A tyrosine on a helix, touched by all three CDR loops of the starting nanobody, was the most distinctive residue of this site on a PH domain-containing protein from Caenorhabditis elegans. Nothing was assayed: every structure and every effect on binding was a model's prediction.

Target, possibly one domain of the protein: MLTFEFNNKESRFADLGEARDWLEKLEEEIALIMGMQEHCSRPTLTPKESAKNKAVVNYSAATLATLQRKKSEFEIFLKNAEDTLATVSSP

Starting nanobody: QVQLVESGGGLVQAGGSLRLSCAASGFTSSEFFMRWYRQAPGKEREWVAAILSGGGSPYYADSVKGRFTISRDNAKNTVYLQMNSLKPEDTAVYYCNVFTIDPNDNIDSYWGQGTQVTVSA

Computed backbone of the complex, before any changes:
Amino acid sequence: MLTFEFNNKESRFADLGEARDWLEKLEEEIALIMGMQEHCSRPTLTPKESAKNKAVVNYSAATLATLQRKKSEFEIFLKNAEDTLATVSSP
Amino acid sequence: QVQLVESGGGLVQAGGSLRLSCAASGFTSSEFFMRWYRQAPGKEREWVAAILSGGGSPYYADSVKGRFTISRDNAKNTVYLQMNSLKPEDTAVYYCNVFTIDPNDNIDSYWGQGTQVTVSA
């Protein structure tokens, strides 16, 4: 049982495989939000679209900041868990 | 309590159209992403479309661009997915999703129960 905490919320994983799968899903989420941000950063034909797209860009930026911090902390957690299990598994 | 309820799925022949709806309730966040995902049998769930609750340019997966349109009803917490020119490859359970960040920088994601879309050749 592996336990990760972020912003006072706990996530539990049965093994390293489950934890690695979760990281892949987090990376996919980051890529989606980055794609939305890039899409809405492109020039538009109308002032209405430009104003609403700036709101999307700003919300995406805040969301990405949190997700990227979570990813960085999770990568440290995962590395520590890998090192611990490698030590226990050595004869 | 956050609830998302999808509707509008069904059986349709290739080239046909369907319109999915997702009614959302119980949110405390002022701004959130409204998204559609789908999952075909034996495959992982995949993203289809997204829009911010306040509007802005919709964002689509390449496989559905020009065929699907995500929209929202300003008077209701409802998001729609208009699906045109349907192909057998679009057969899947379609899920509504809300994705938000709360004031404490927590990421929350909410899912509906799904609605089946089946496209026959």

Numbering is sequential along each chain, and residues belong to the binder unless marked as the target's. The tyrosine was target Y59. Beside it ran a hydrophobic strip of target L32, I33, M36, V56 and L67, bordered by charged residues such as target K9, E29 and R69. Each mutant was made from, and compared with, the best design so far, called the working design.

The first mutant combined E31K in CDR1 with A50I in CDR2. E31 had lain against target Y59 and hydrogen-bonded to it through the backbone, while A50 touched target M36. The predicted consequence was stronger binding, and this became the working design. Both positions kept their partners. Isoleucine may have filled the space beside the methionine better, but the contacts did not show which substitution helped.

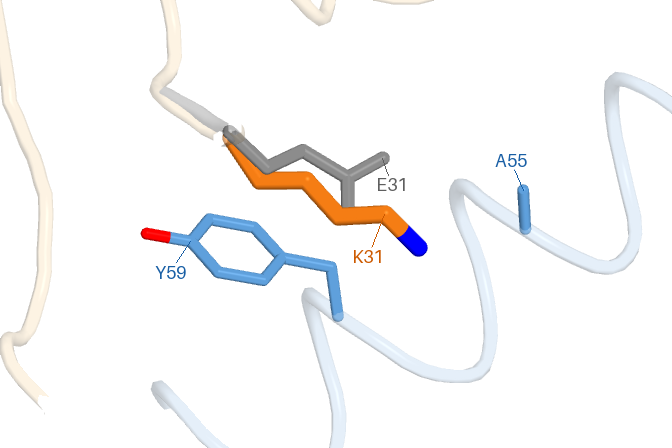
E31K beside target A55 and Y59, with the old side chain gray, the new one orange and target residues blue, as in all close-ups. Throughout, dashed lines are the polar contacts of just the one model drawn; some don't hold up in repeat predictions, and the text doesn't count them.

F33G and F99Y came next. F33 in CDR1 had covered target I33, M36, Y59 and S60, and F99 in CDR3 lay on target E29, T63 and L67. With these substitutions, predicted recognition deteriorated sharply. The binder shifted, G33 held nothing steadily, Y99 lost target L67, and K31 left target Y59. Removing a ring from the hydrophobic strip probably cost much, though the added hydroxyl may have contributed.

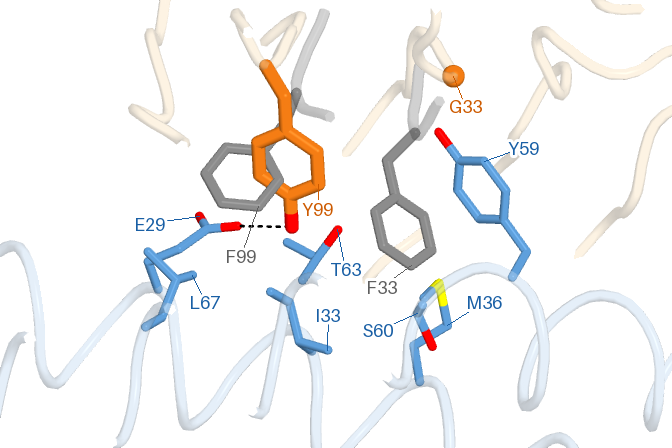
F33G and F99Y with target E29, I33, M36, Y59, S60, T63 and L67.

F32N and T100I replaced a CDR1 ring that grazed target Y59 and a CDR3 threonine hydrogen-bonded to it. In this event, predicted affinity decreased. N32 remained marginal, I100 found no steady partner, and N106 left target K9. Position 100 may have been a poor place for a purely hydrophobic side chain.

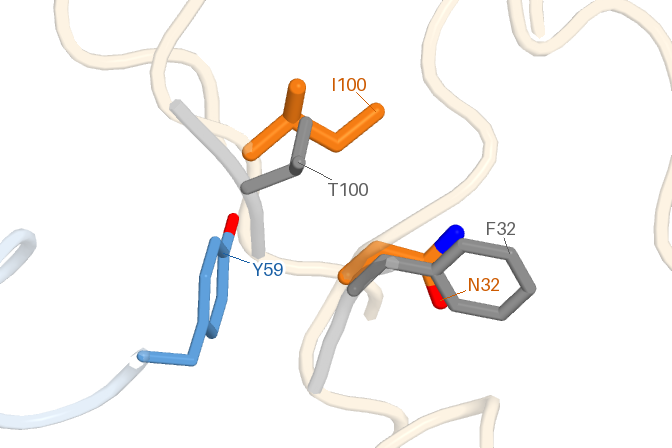
F32N and T100I near target Y59.

F32L and F33W changed that marginal ring and its neighbor on the hydrophobic strip. The mutant was modelled to associate about as readily as the working design and was not kept. W33 retained the old contacts, reached target V56 and hydrogen-bonded to target T63, while L32 had no steady contact and I50 traded target M36 for target L32. There seemed to be room for a larger aromatic, without a net gain here.

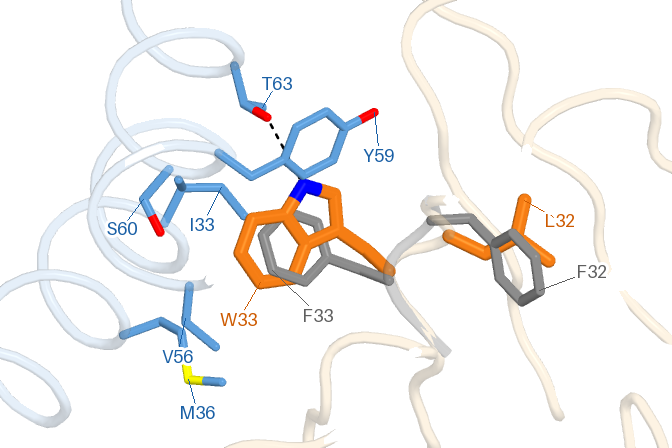
F32L and F33W with target I33, M36, V56, Y59, S60 and T63.

Another mutant carried I51V, G56W, F99Y and D108Q. In CDR2, I51 had brushed target M36, and G56 target K52, N53 and V56. In CDR3, F99 lay on target E29, T63 and L67, and D108 formed a salt bridge with target K9. Together the substitutions were predicted to disfavor binding. V51 stayed peripheral and W56 leaned on target K52, but Y99 kept only target E29 and neutral Q108 lost the bridge. The CDR3 losses were the likeliest cause.

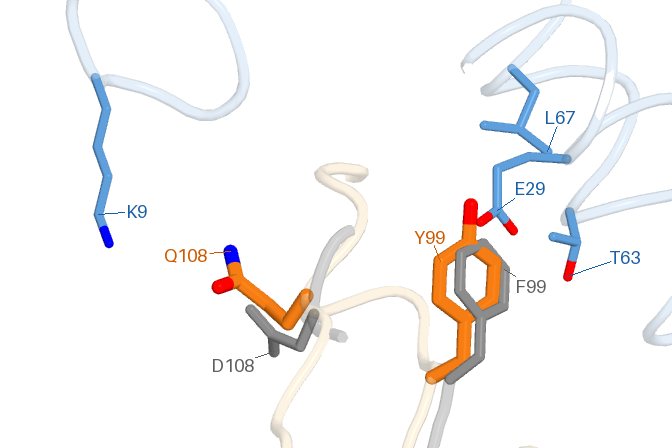
F99Y and D108Q with target K9, E29, T63 and L67.

Under F32W and F99L, which replaced the ring grazing target Y59 and the ring reaching target L67, computed affinity went down. W32 made no steady contact, L99 scarcely reached target E29 and T63, and both T100 and I101 lost their hydrogen bonds to target Y59. Phenylalanine at 99 may have braced CDR3 in a way that neither leucine nor tyrosine matched.

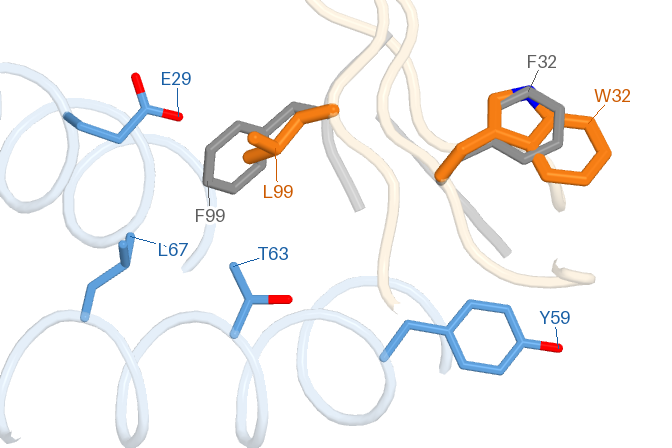
F32W and F99L with target E29, Y59, T63 and L67.

I50V, G54S, G56N and S57P all fell in CDR2. I50 had rested on target M36, both glycines skirted target K52, and S57 hydrogen-bonded to target N53 through backbone and side chain. The predicted result was much weaker binding, with no reliable placement of the binder. Proline lacks both a hydroxyl and a backbone NH, making it a plausible culprit, though not an isolated one.

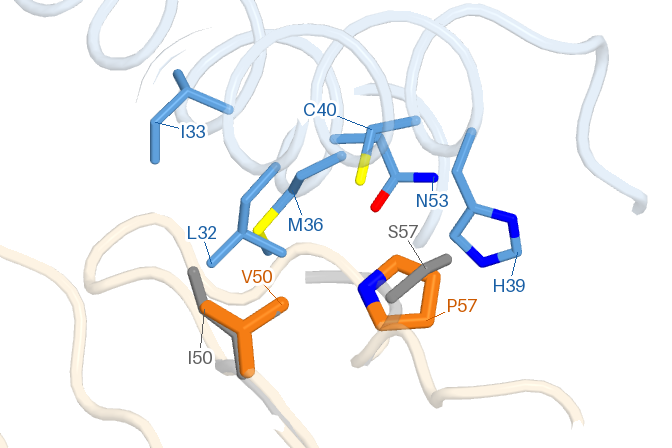
I50V and S57P laid onto the earlier pose, near target L32, I33, M36, H39 and N53.

G55S and N106H altered a CDR2 glycine just touching target K52 and V56 and a CDR3 asparagine resting on target K9. Recognition was expected to deteriorate severely, and no dependable complex emerged. Such light contacts did not explain this, although the turn may have needed glycine's backbone freedom.

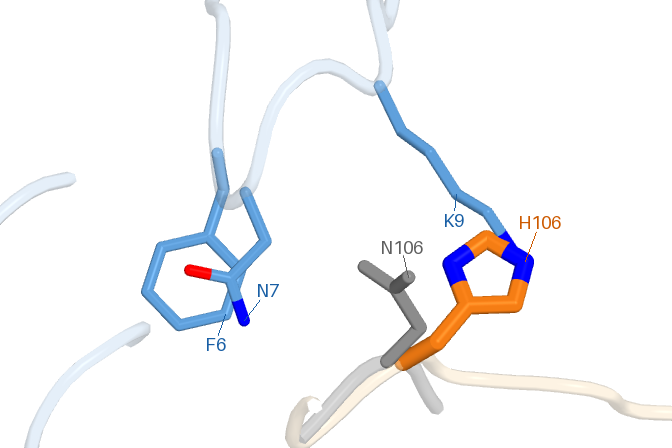
N106H laid onto the earlier pose, near target F6, N7 and K9.

R35I and S57E replaced the CDR1 arginine that paired with target E29 and touched target L32, and the serine bonded to target N53. Predicted affinity fell steeply, leaving the binding mode uncertain. Isoleucine cannot form a salt bridge and glutamate cannot donate serine's side-chain hydrogen bond, so either could have been responsible.

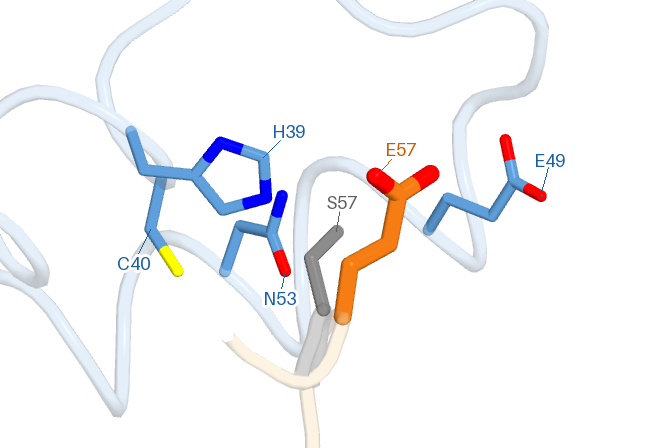
S57E laid onto the earlier pose, near target H39, C40, E49 and N53.

K31I and I50A revisited the residues on target Y59 and M36, respectively. This mutant was predicted to associate far less readily, and it could not be placed with confidence. Since alanine merely restored the starting residue, suspicion fell on I31. That position may have preferred a long, flexible side chain with a charged tip to a branched hydrophobe.

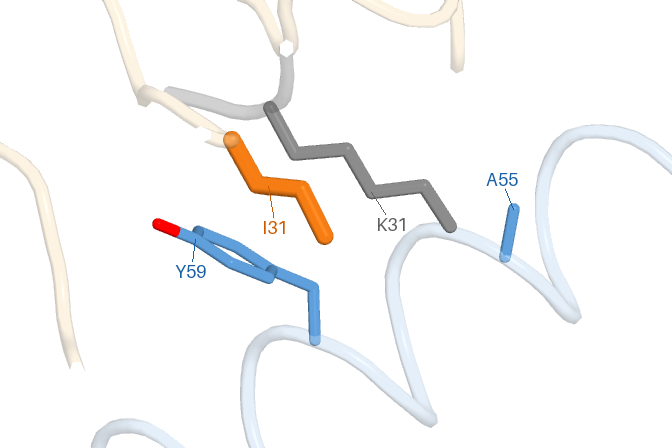
K31I laid onto the earlier pose, near target A55 and Y59.

L52Y changed a CDR2 leucine lying on target V56 and Y59, and N104Q a CDR3 asparagine at the fringe of target N7. The pair favored binding in the prediction and was carried into the working design. Y52 extended the packing to target A55, Q104 remained peripheral, and D105 gained a hydrogen bond to target T66. Broader coverage of the helix by the ring was a plausible reason, though it was not tested alone.

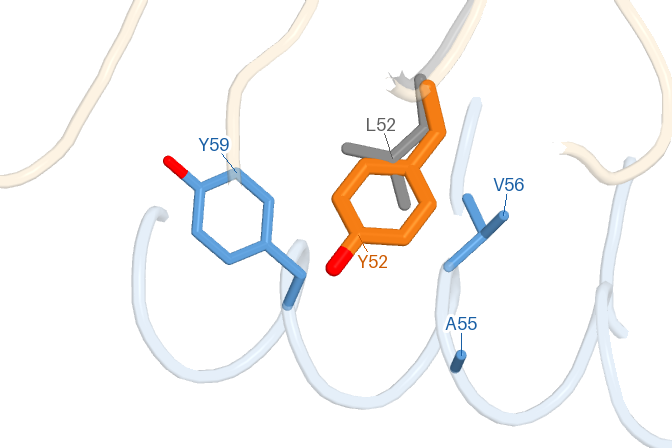
L52Y with target A55, V56 and Y59.

F32E and G54E put acids at positions that had only brushed target Y59 and K52, respectively. Under these substitutions, predicted affinity held about steady, and the working design stood. E54 made a backbone hydrogen bond to target K52 and Q104 made one to target N7, while E32 stayed marginal. Both positions apparently tolerated a charge, probably because they lay at the rim.

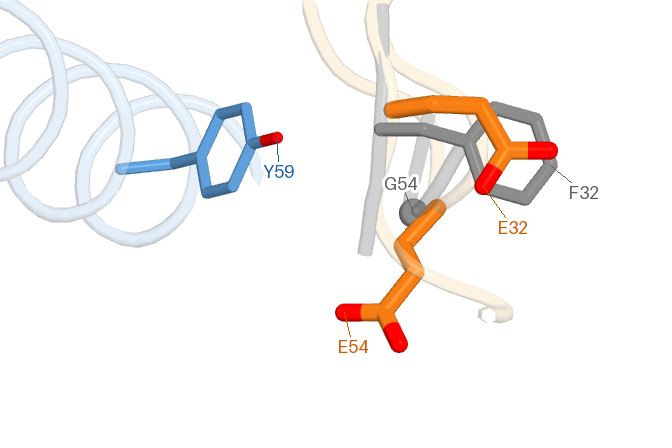
F32E and G54E with target Y59.

G54S came with D105N. The glycine had skirted target K52, while D105 in CDR3 hydrogen-bonded to target N7 and T66 and formed a salt bridge with target R69. The modelled consequence was roughly preserved binding, and the mutant was set aside. S54 just reached target K52 and A55, and N105 kept only the backbone bond to target N7. The bridge thus seemed dispensable, perhaps because water competed for it.

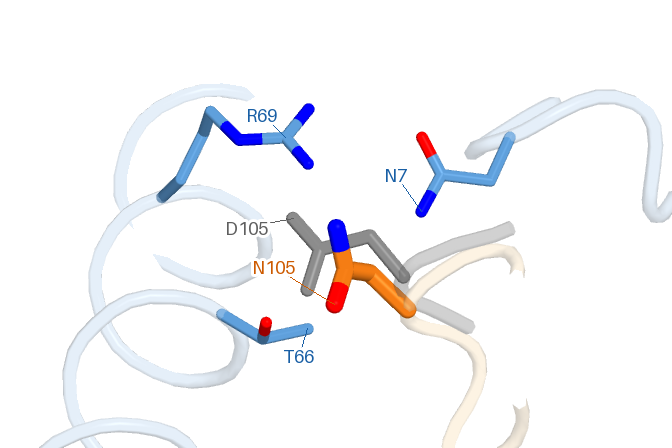
D105N with target N7, T66 and R69.

Y52L and I101E replaced the ring on target A55, V56 and Y59 and a CDR3 isoleucine that touched target T63 and bonded to target Y59 through its backbone. Predicted recognition deteriorated. L52 gave up target A55, E101 made only glancing contacts, and D105 lost its bonds to target N7, T66 and R69. A charge at 101 may have unseated the loop, though the loss of the ring could also account for the decline.

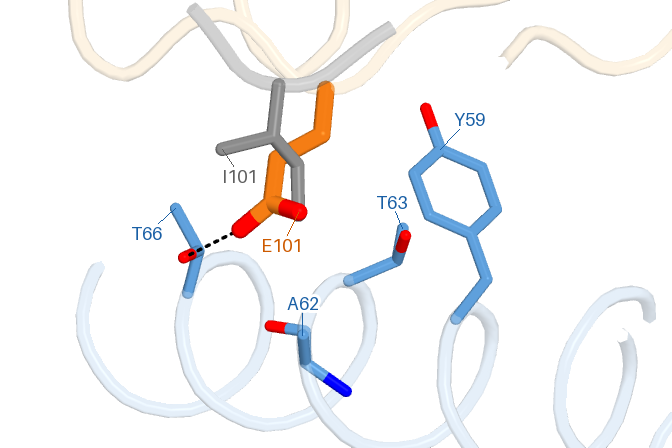
I101E with target Y59, A62, T63 and T66.

G56L, I101L, D102Y and I107T were made together. G56 had skirted target K52, N53 and V56, I101 met target Y59 and T63, D102 grazed target K9, and I107 lay on target T66 and L67. Affinity was predicted to decrease greatly. The binder moved, L56 and Y102 had no steady partners, L101 lost the backbone bond, and T107 lost target L67. K31 and F33 also loosened their hold on target Y59. Poorer hydrophobic fit in CDR3 probably contributed, but no single substitution could be blamed.

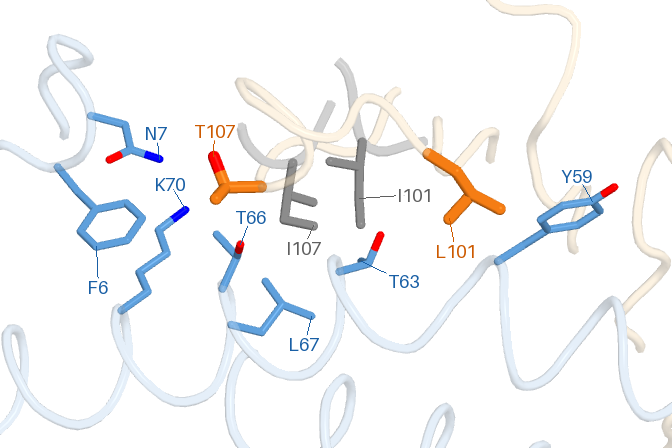
I101L and I107T with target N7, Y59, T63, T66, L67 and K70.

R35Y and T100V replaced the salt bridge partner of target E29 and the threonine bonded to target Y59. This mutant was modelled to associate much less readily. Y35 hydrogen-bonded to target E29 and touched target L32, V100 held nothing steadily, and E44 lost a salt bridge with target K25. A neutral hydrogen bond seemed a poor replacement for the charge pair, although another hydrophobe at 100 may have shared the blame.

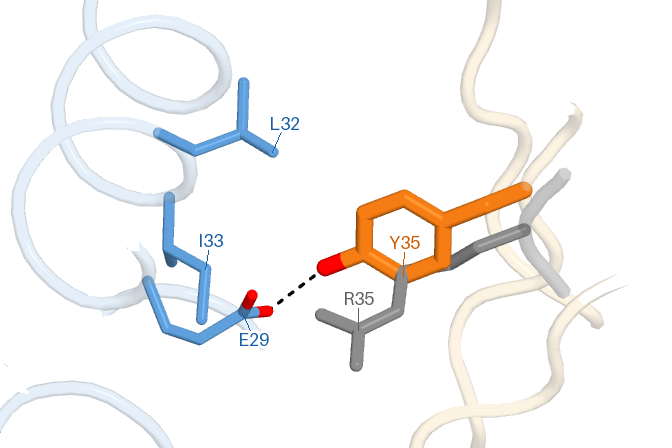
R35Y with target E29, L32 and I33.

F32E and G54E, at the rim near target Y59 and K52, returned alongside T100R and I101V. T100 and I101 had both hydrogen-bonded to target Y59, and I101 also touched target T63. The combination was predicted to favor binding and became the working design. V101 kept the backbone bond and lay on target T63 and T66, while E54 and Q104 again bonded to target K52 and N7. R100 only brushed target Y59, so the threonine's bond was not essential. Because the two glutamates had made little difference earlier, the gain probably involved R100, V101 or both.

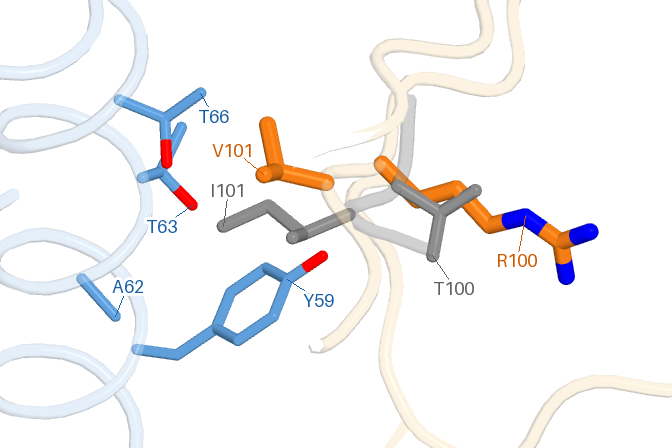
T100R and I101V with target Y59, A62, T63 and T66.

That mutant was the best overall, with a confidently modelled interface and far better predicted binding than the start. It carried E31K, F32E, A50I, L52Y, G54E, T100R, I101V and N104Q.

Final nanobody: QVQLVESGGGLVQAGGSLRLSCAASGFTSSKEFMRWYRQAPGKEREWVAIIYSEGGSPYYADSVKGRFTISRDNAKNTVYLQMNSLKPEDTAVYYCNVFRVDPQDNIDSYWGQGTQVTVSA

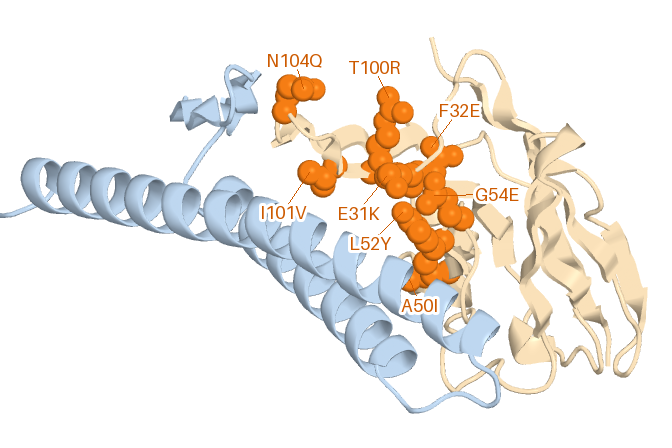
The final complex, with the target pale blue, the binder pale orange and side chains that differ from the start as orange spheres.

The predictions favored a binder that enclosed target Y59, with backbone hydrogen bonds from positions 31 and 101 and aromatic rings at 33 and 52. On the hydrophobic strip they favored framework W47, I50 and the binder's own Y59 over target L32 and M36, and F99 and I107 over target L67. The best designs also kept R35 paired with target E29, S57 with target N53 and D108 with target K9, and had a branched hydrophobe at 101. Positions 32 and 54 tolerated variety, and 105 did not appear to need its charge.

Most of this evidence came from combined substitutions. With that caution, the predictions argued against stripping the ring from 33, replacing F99, R35 or S57, placing branched hydrophobes at 31 or 100, putting an acid at 101, and filling in the CDR2 glycines at 55 and 56.